# Design review of a minibinder for a thioredoxin-like protein

The target is a thioredoxin-like protein from Pleosporomycetidae.

Target sequence: MPTEISSTLHFRTLLNAHTYLIADFYATWCPPCKTIAPVYNQLSTAHSVPGKFVFVKVNVDEQPEIAGMYGVSAMPTFILFNDGKVSGNVRGADVRGLKGIVEGATVEVKKAVLVEQQKKAEESVGEKKQEGEEKTVSGSYGMTGGNNWKMSLH

Starting binder sequence: DDDDDDDDYGDNETRRRRLYREYQDLQRELRMVERTIERQLRQLRRVLASGTTTTTGRRRRRRYQRRIRILLRWRQQVQRELREIEREIERLLR

The two are predicted to dock like this:
């Protein structure tokens, strides 16, 4: 589920395309990297949001330039990026720390998605209704009339 | 300055336990890294014994050498972190 990084260009492209990116810096010969991988995979499935939050994996043997840019010496290392800048770092197979930085980013992502949904619903309601009735539920209670919220992965 | 005394005893005890756990975790990590270095050195020795005059042999040699360089930097980082925790514990004892 996490995206394996194939080049520096690939990494930069994903970094520019998402508000949040988390990177798992790992090696195949690293025992604790193998131990935490299932947790990282599960978090990727639960928390990925297209265009907002992407989970990637960086093999340090294959991507020494990327590992060097961020000074990765210990493995696994998880680095959270916000708008291309490092905003969180978890050293080692620290499940609690990893969940913490992922959940923190997810809170911010969910806020942004809700604001977008409210904005779309207000635009639709402004065009369709002029009556001023107090309908908070009209079959389209989600403000968009059709569950268009991309965060339905929750 | 008077605010410094409120949680002194409980706060220091909690901080000491956390630092001691971190110290033990880093010592375990150091041992794991050292065991991993030993494994990679054994593999490098086998590659060297089987010959490095071919392109394949030279690529395998470089791969293990690169891994060992990474592991040596990793060991160095853990050693630095252990020294830092020792300094923190020493500060708490003053």
């Amino acid at each position: 589920m996490p995206t394996e990084i194939s080049s520096t260009l690939h990494f930069r492209t994903l970094l520019n395309a998402h508000t949040y990116l988390i990177a798992d810096f790992y090696a195949t010969w690293c025992p604790p990297c193998k131990t935490i991988a299932p947790v990282y995979n599960q978090l990727s499935t639960a928390h990925s949001v297209p265009g907002k939050f992407v989970f990637v994996k960086v093999n340090v043997d294959e991507q020494p330039e990327i590992a060097g840019m961020y000074g990765v010496s210990a493995m696994p290392t998880f680095i959270l990026f916000n708008d291309g800048k490092v905003s969180g770092n978890v050293r080692g197979a620290d499940v609690r720390g990893l969940k913490g930085i992922v959940e923190g980013a997810t809170v911010e992502v969910k806020k942004a998605v809700l604001v977008e949904q409210q904005k779309k619903a207000e635009e639709s309601v402004g065009e369709k209704k002029q009556e001023g009735e107090e309908k908070t539920v009209s079959g389209s209670y989600g403000m968009t009339g059709g569950n268009n919220w991309k965060m339905s992965l929750h | 300055d008077d605010d410094d005394d409120d949680d002194d005893y409980g706060d220091n005890e909690t901080r000491r336990r956390r630092l001691y756990r971190e110290y033990q975790d880093l010592q375990r990590e150091l041992r794991m890294v050292e065991r991993t270095i030993e494994r990679q050195l054994r593999q490098l020795r086998r590659v060297l014994a089987s010959g490095t005059t071919t392109t394949t042999g030279r690529r395998r040699r470089r791969r293990y050498q690169r891994r060992i360089r990474i592991l040596l930097r990793w060991r160095q980082q853990v050693q630095r972190e252990l020294r830092e925790i020792e300094r923190e514990i020493e500060r708490l004892l003053r």

All structures and effects on binding described here are computed, not measured, and reflect how a structure prediction model judges the interface.

## The binder helices opposite target R91, M75 and P32

The first candidate, E29W, ranks far lower than the starting design. E29, on the binder's first helix, forms a salt bridge with target R91, whereas with tryptophan there the binder cannot be placed reliably on the target. The edit removes a complementary charge and adds a bulky ring, and either could be responsible. The starting design remains the current lead.

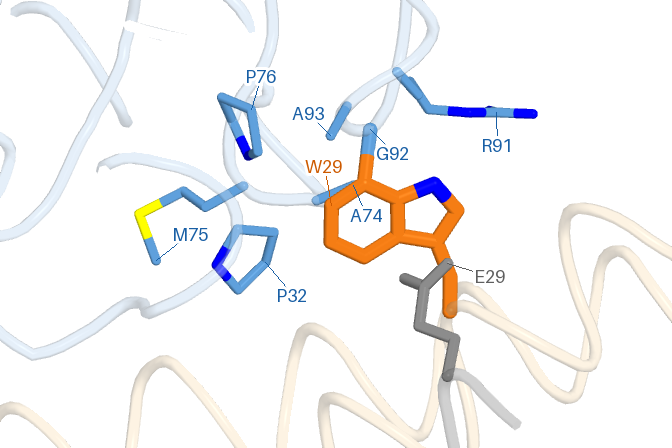
Binder edit E29W, with the old side chain in gray, the new one in orange, and target residues including P32, M75 and R91 in blue. Here and below, any dashes link polar atoms that lie close in one sampled model; the text counts only contacts that most of the models share.

W74L comes out far behind in the prediction. From the binder's second helix, W74 lies against the target loop of S73, A74 and M75, and the leucine version has no dependable docked position. Leucine is also hydrophobic, so this loop probably needs the breadth of the flat indole ring as well.

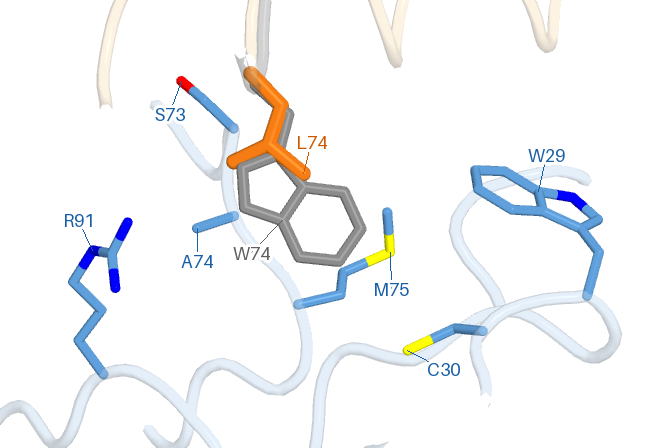
W74L laid onto the earlier design's pose, with target residues including W29, S73, A74 and M75.

With M32Q, on the first helix, the design ranks far lower. Both side chains rest against target P32, so the contacts alone do not explain the drop. One plausible reading is that a polar amide pays a price for leaving water and gets no hydrogen bond back from the proline ring.

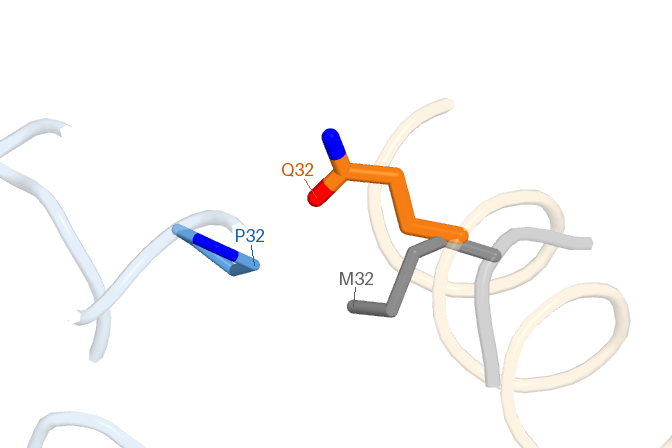
Binder edit M32Q beside target P32.

## Around target W29 and along the second helix

Q40F ranks higher than the starting design. Binder Q40, on the first helix, only grazes target W29, while phenylalanine packs against it. An aromatic ring likely covers this loop tryptophan better than a flexible polar side chain can. The edit is carried forward, and this candidate becomes the current lead.

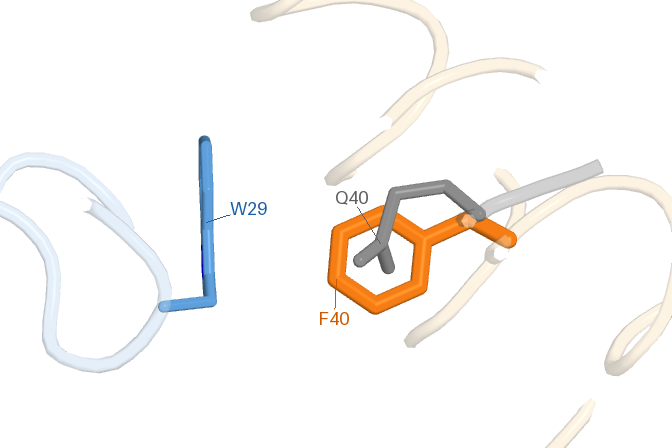
Binder edit Q40F beside target W29.

The next candidate adds Q76R and ranks about level with the current lead. Neither glutamine nor arginine at this second-helix position keeps up a contact with the target, so the new charge presumably has nothing to act on. The edit is not kept.

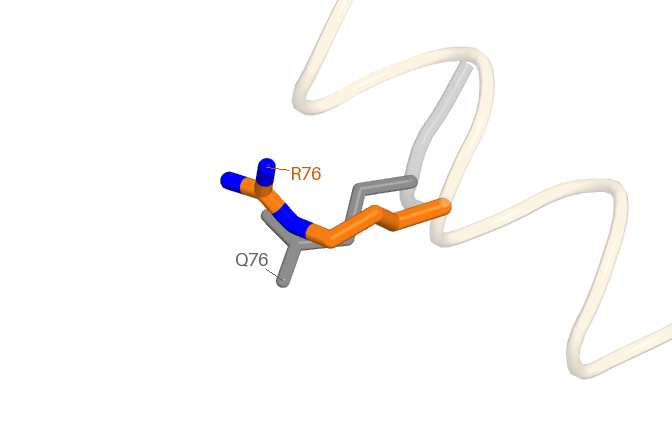
Binder edit Q76R, with no target residue near enough to draw.

I70N falls far behind in the prediction. In the current lead, I70 on the second helix fits against target W29, V60 and D61, but with asparagine the binder's placement becomes uncertain. The two side chains are not very different in size, which suggests that the trouble is a polar group in a largely nonpolar contact.

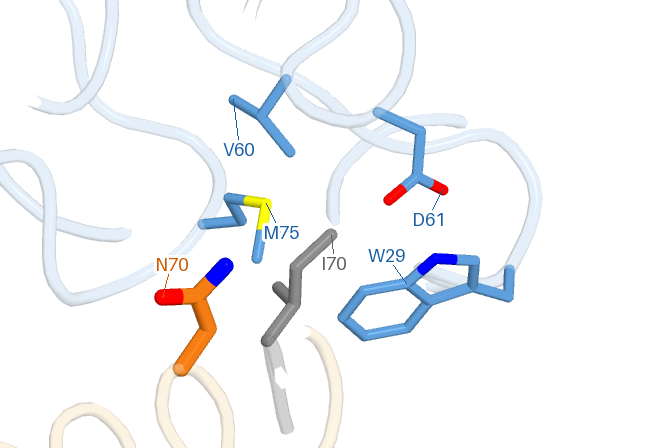
Binder edit I70N with target W29, V60, D61 and M75.

Under F40E, the candidate ranks far lower than the current lead. Glutamate only skims target W29 where phenylalanine packs against it, and the salt bridge from binder R66 to target D61 also disappears. Together with the glutamine result, this points to a preference for a large nonpolar surface at binder position 40. F40 stays.

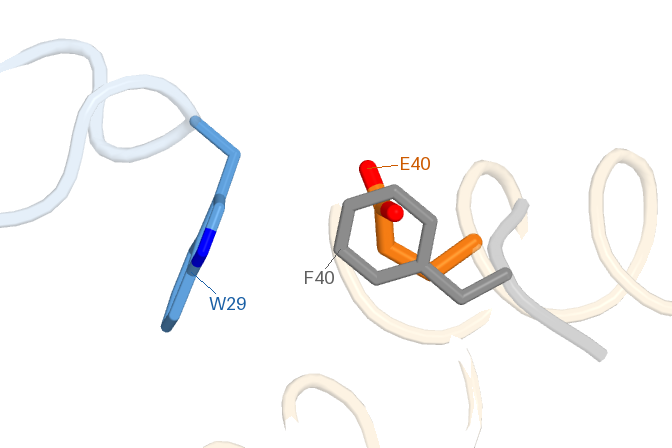
Binder edit F40E next to target W29.

I70F leaves the ranking essentially unchanged, although the contacts shift considerably. Isoleucine meets target W29, V60 and D61, whereas phenylalanine lies along target V72, S73, A74 and M75. Binder M32 also gains packing with target P31, and binder T36 with target W29, while binder R66 loses its salt bridge to target D61. These gains and losses may cancel out, and the current lead retains I70.

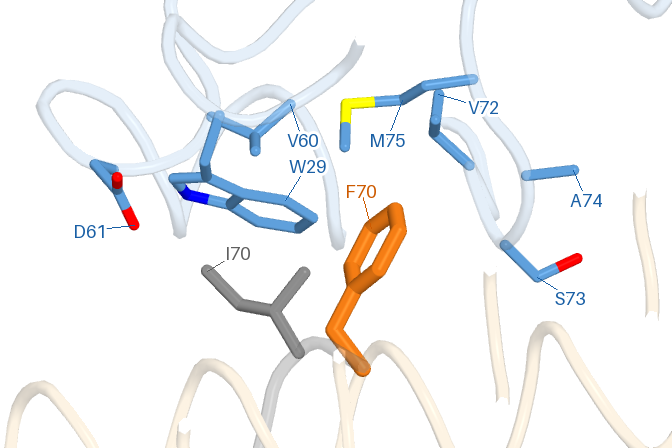
Binder edit I70F with target W29, V60, D61 and the stretch from V72 to M75.

## The margins of the interface

R61I comes out about even with the current lead. Binder position 61, on the second helix, has no lasting contact with the target as either arginine or isoleucine. That is probably why so large a change in chemistry makes no clear difference, and the edit is dropped.

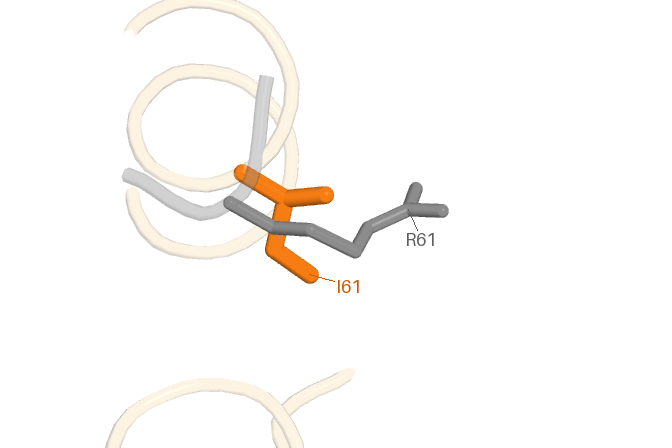
Binder edit R61I, with no target residue within drawing range.

The V78T candidate also ranks about the same. Valine and the similarly shaped threonine both just brush target R91 from the second helix, so the added hydroxyl seems to matter little. Elsewhere, binder R66 picks up packing against target D61 without lifting the ranking. V78 is retained.

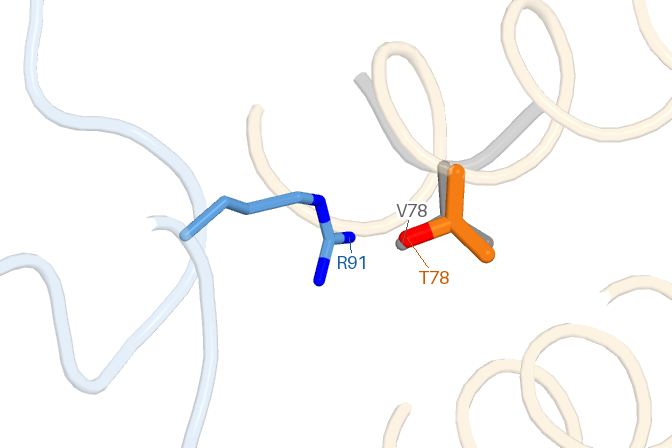
Binder edit V78T near target R91.

With E22Y, the prediction hardly moves. E22 on the binder's first helix makes no consistent target contact, and tyrosine reaches only the fringe of target R91. Such a glancing touch likely buries too little surface to count, and the current lead is unchanged.

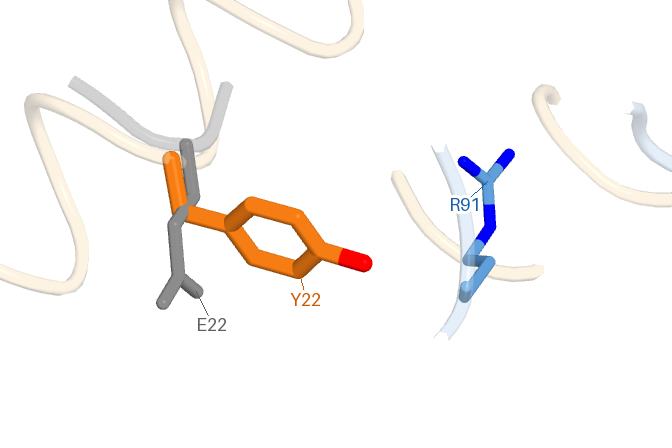
Binder edit E22Y near target R91.

## The nonpolar surface of target W29, P31 and P32

L71K ranks far lower than the current lead. L71 on the second helix presses against target W29, and the lysine version yields no trustworthy arrangement of the complex. The likely cause is the cost of burying a charge where a branched hydrocarbon covers the tryptophan.

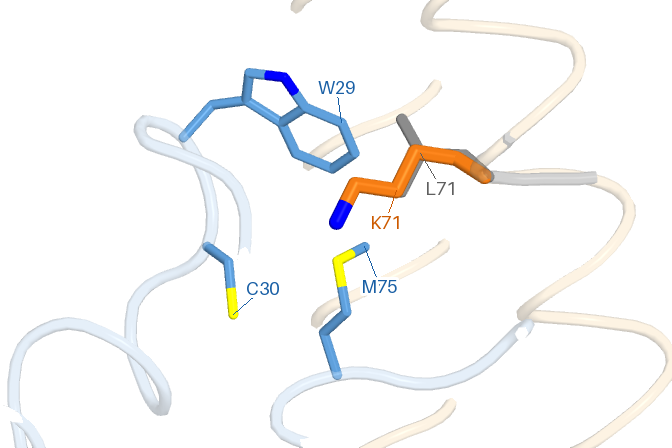
L71K laid onto the earlier design's pose, with target W29, C30 and M75.

M32V comes out behind in the prediction. Methionine reaches target P32, but the shorter valine holds no steady contact. The setback is smaller than with glutamine, which keeps the contact, so a polar group against this proline may cost more than leaving it uncovered. M32, both long and nonpolar, stays.

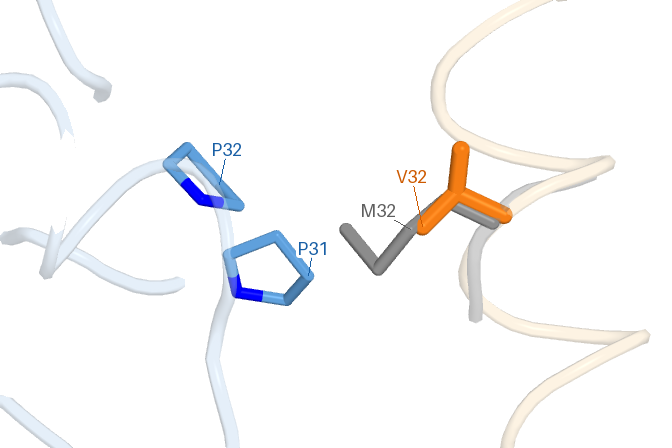
Binder edit M32V with target P31 and P32.

T36I comes out ahead of the current lead. On the first helix, between binder M32 and F40, threonine lightly touches target W29, and isoleucine lightly touches both W29 and P31. Binder M32 now packs against target P31 as well. Because isoleucine's own contacts are faint, the benefit may come from a more continuous nonpolar face and a better seated M32. The current lead now carries Q40F/T36I.

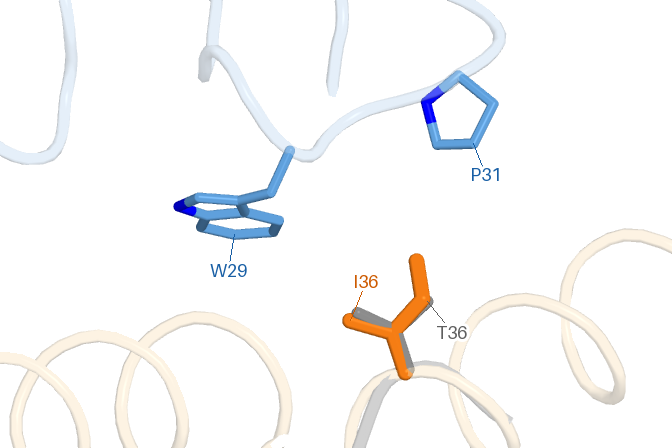
Binder edit T36I with target W29 and P31.

Made on this new background, I70F ranks about level with the current lead. Isoleucine's packing against target W29 gives way to phenylalanine's against target V72, S73, A74 and M75. Binder I36 settles onto target W29, and binder Q77 trades its packing with target S73 for a hydrogen bond. Binder R66, however, loses both its salt bridge to target D61 and its hydrogen bond to that residue's backbone. This again looks like an even exchange, and the edit is not adopted.

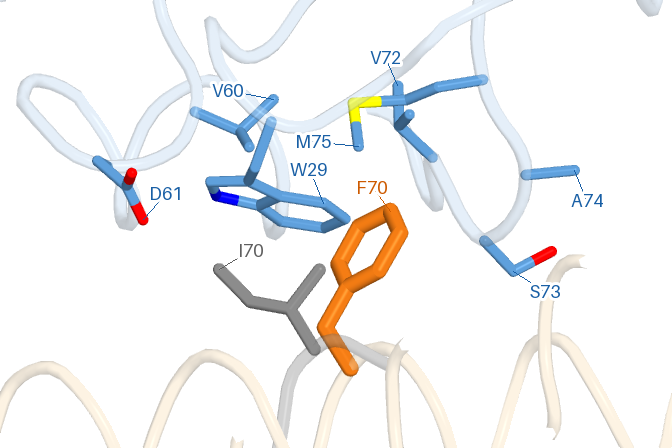
Binder edit I70F shown with target W29, V60, D61, V72, S73, A74 and M75.

## The interface as a whole

The best design overall carries Q40F/T36I. It ranks far higher than the starting design, and its interface is predicted with confidence.

Final binder sequence: DDDDDDDDYGDNETRRRRLYREYQDLQRELRMVERIIERFLRQLRRVLASGTTTTTGRRRRRRYQRRIRILLRWRQQVQRELREIEREIERLLR

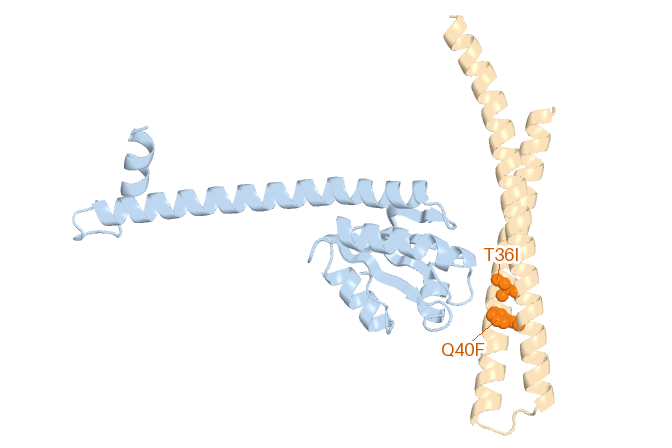
The whole final complex, with the target in pale blue, the binder in pale orange and the Q40F/T36I side chains as orange spheres.

The predictions favor a binder that surrounds target W29 with nonpolar surface from both helices. In the final model, binder F40, R67, I70, L71 and W74 all pack against it. Position 40 does best with an aromatic ring among the residues tried, position 71 prefers leucine to lysine, and position 70 accepts either isoleucine or phenylalanine. At position 74, the predictions favor the broad tryptophan ring, which also covers target S73, A74 and M75. Toward target P31 and P32, they favor a long nonpolar side chain at binder position 32, with isoleucine beside it at 36.

Charged pairs accompany this packing. Binder E29 and E81 form salt bridges with target R91, and binder R66 and R67 with target D61, while binder Q77 hydrogen bonds to the backbone of target A74. Of these, only E29 is tested directly, and the result supports keeping it. The R66 bridge appears exchangeable for other contacts, since both I70F candidates lose it without falling behind.

The predictions argue against polar or charged side chains at binder positions 32, 40, 70 and 71, smaller ones at 32 and 74, and a bulky ring in place of E29. Edits at binder positions 22, 61, 76 and 78, which have little or no contact, make no clear difference. The gains in predicted binding come from making polar binder residues nonpolar where they already graze target W29.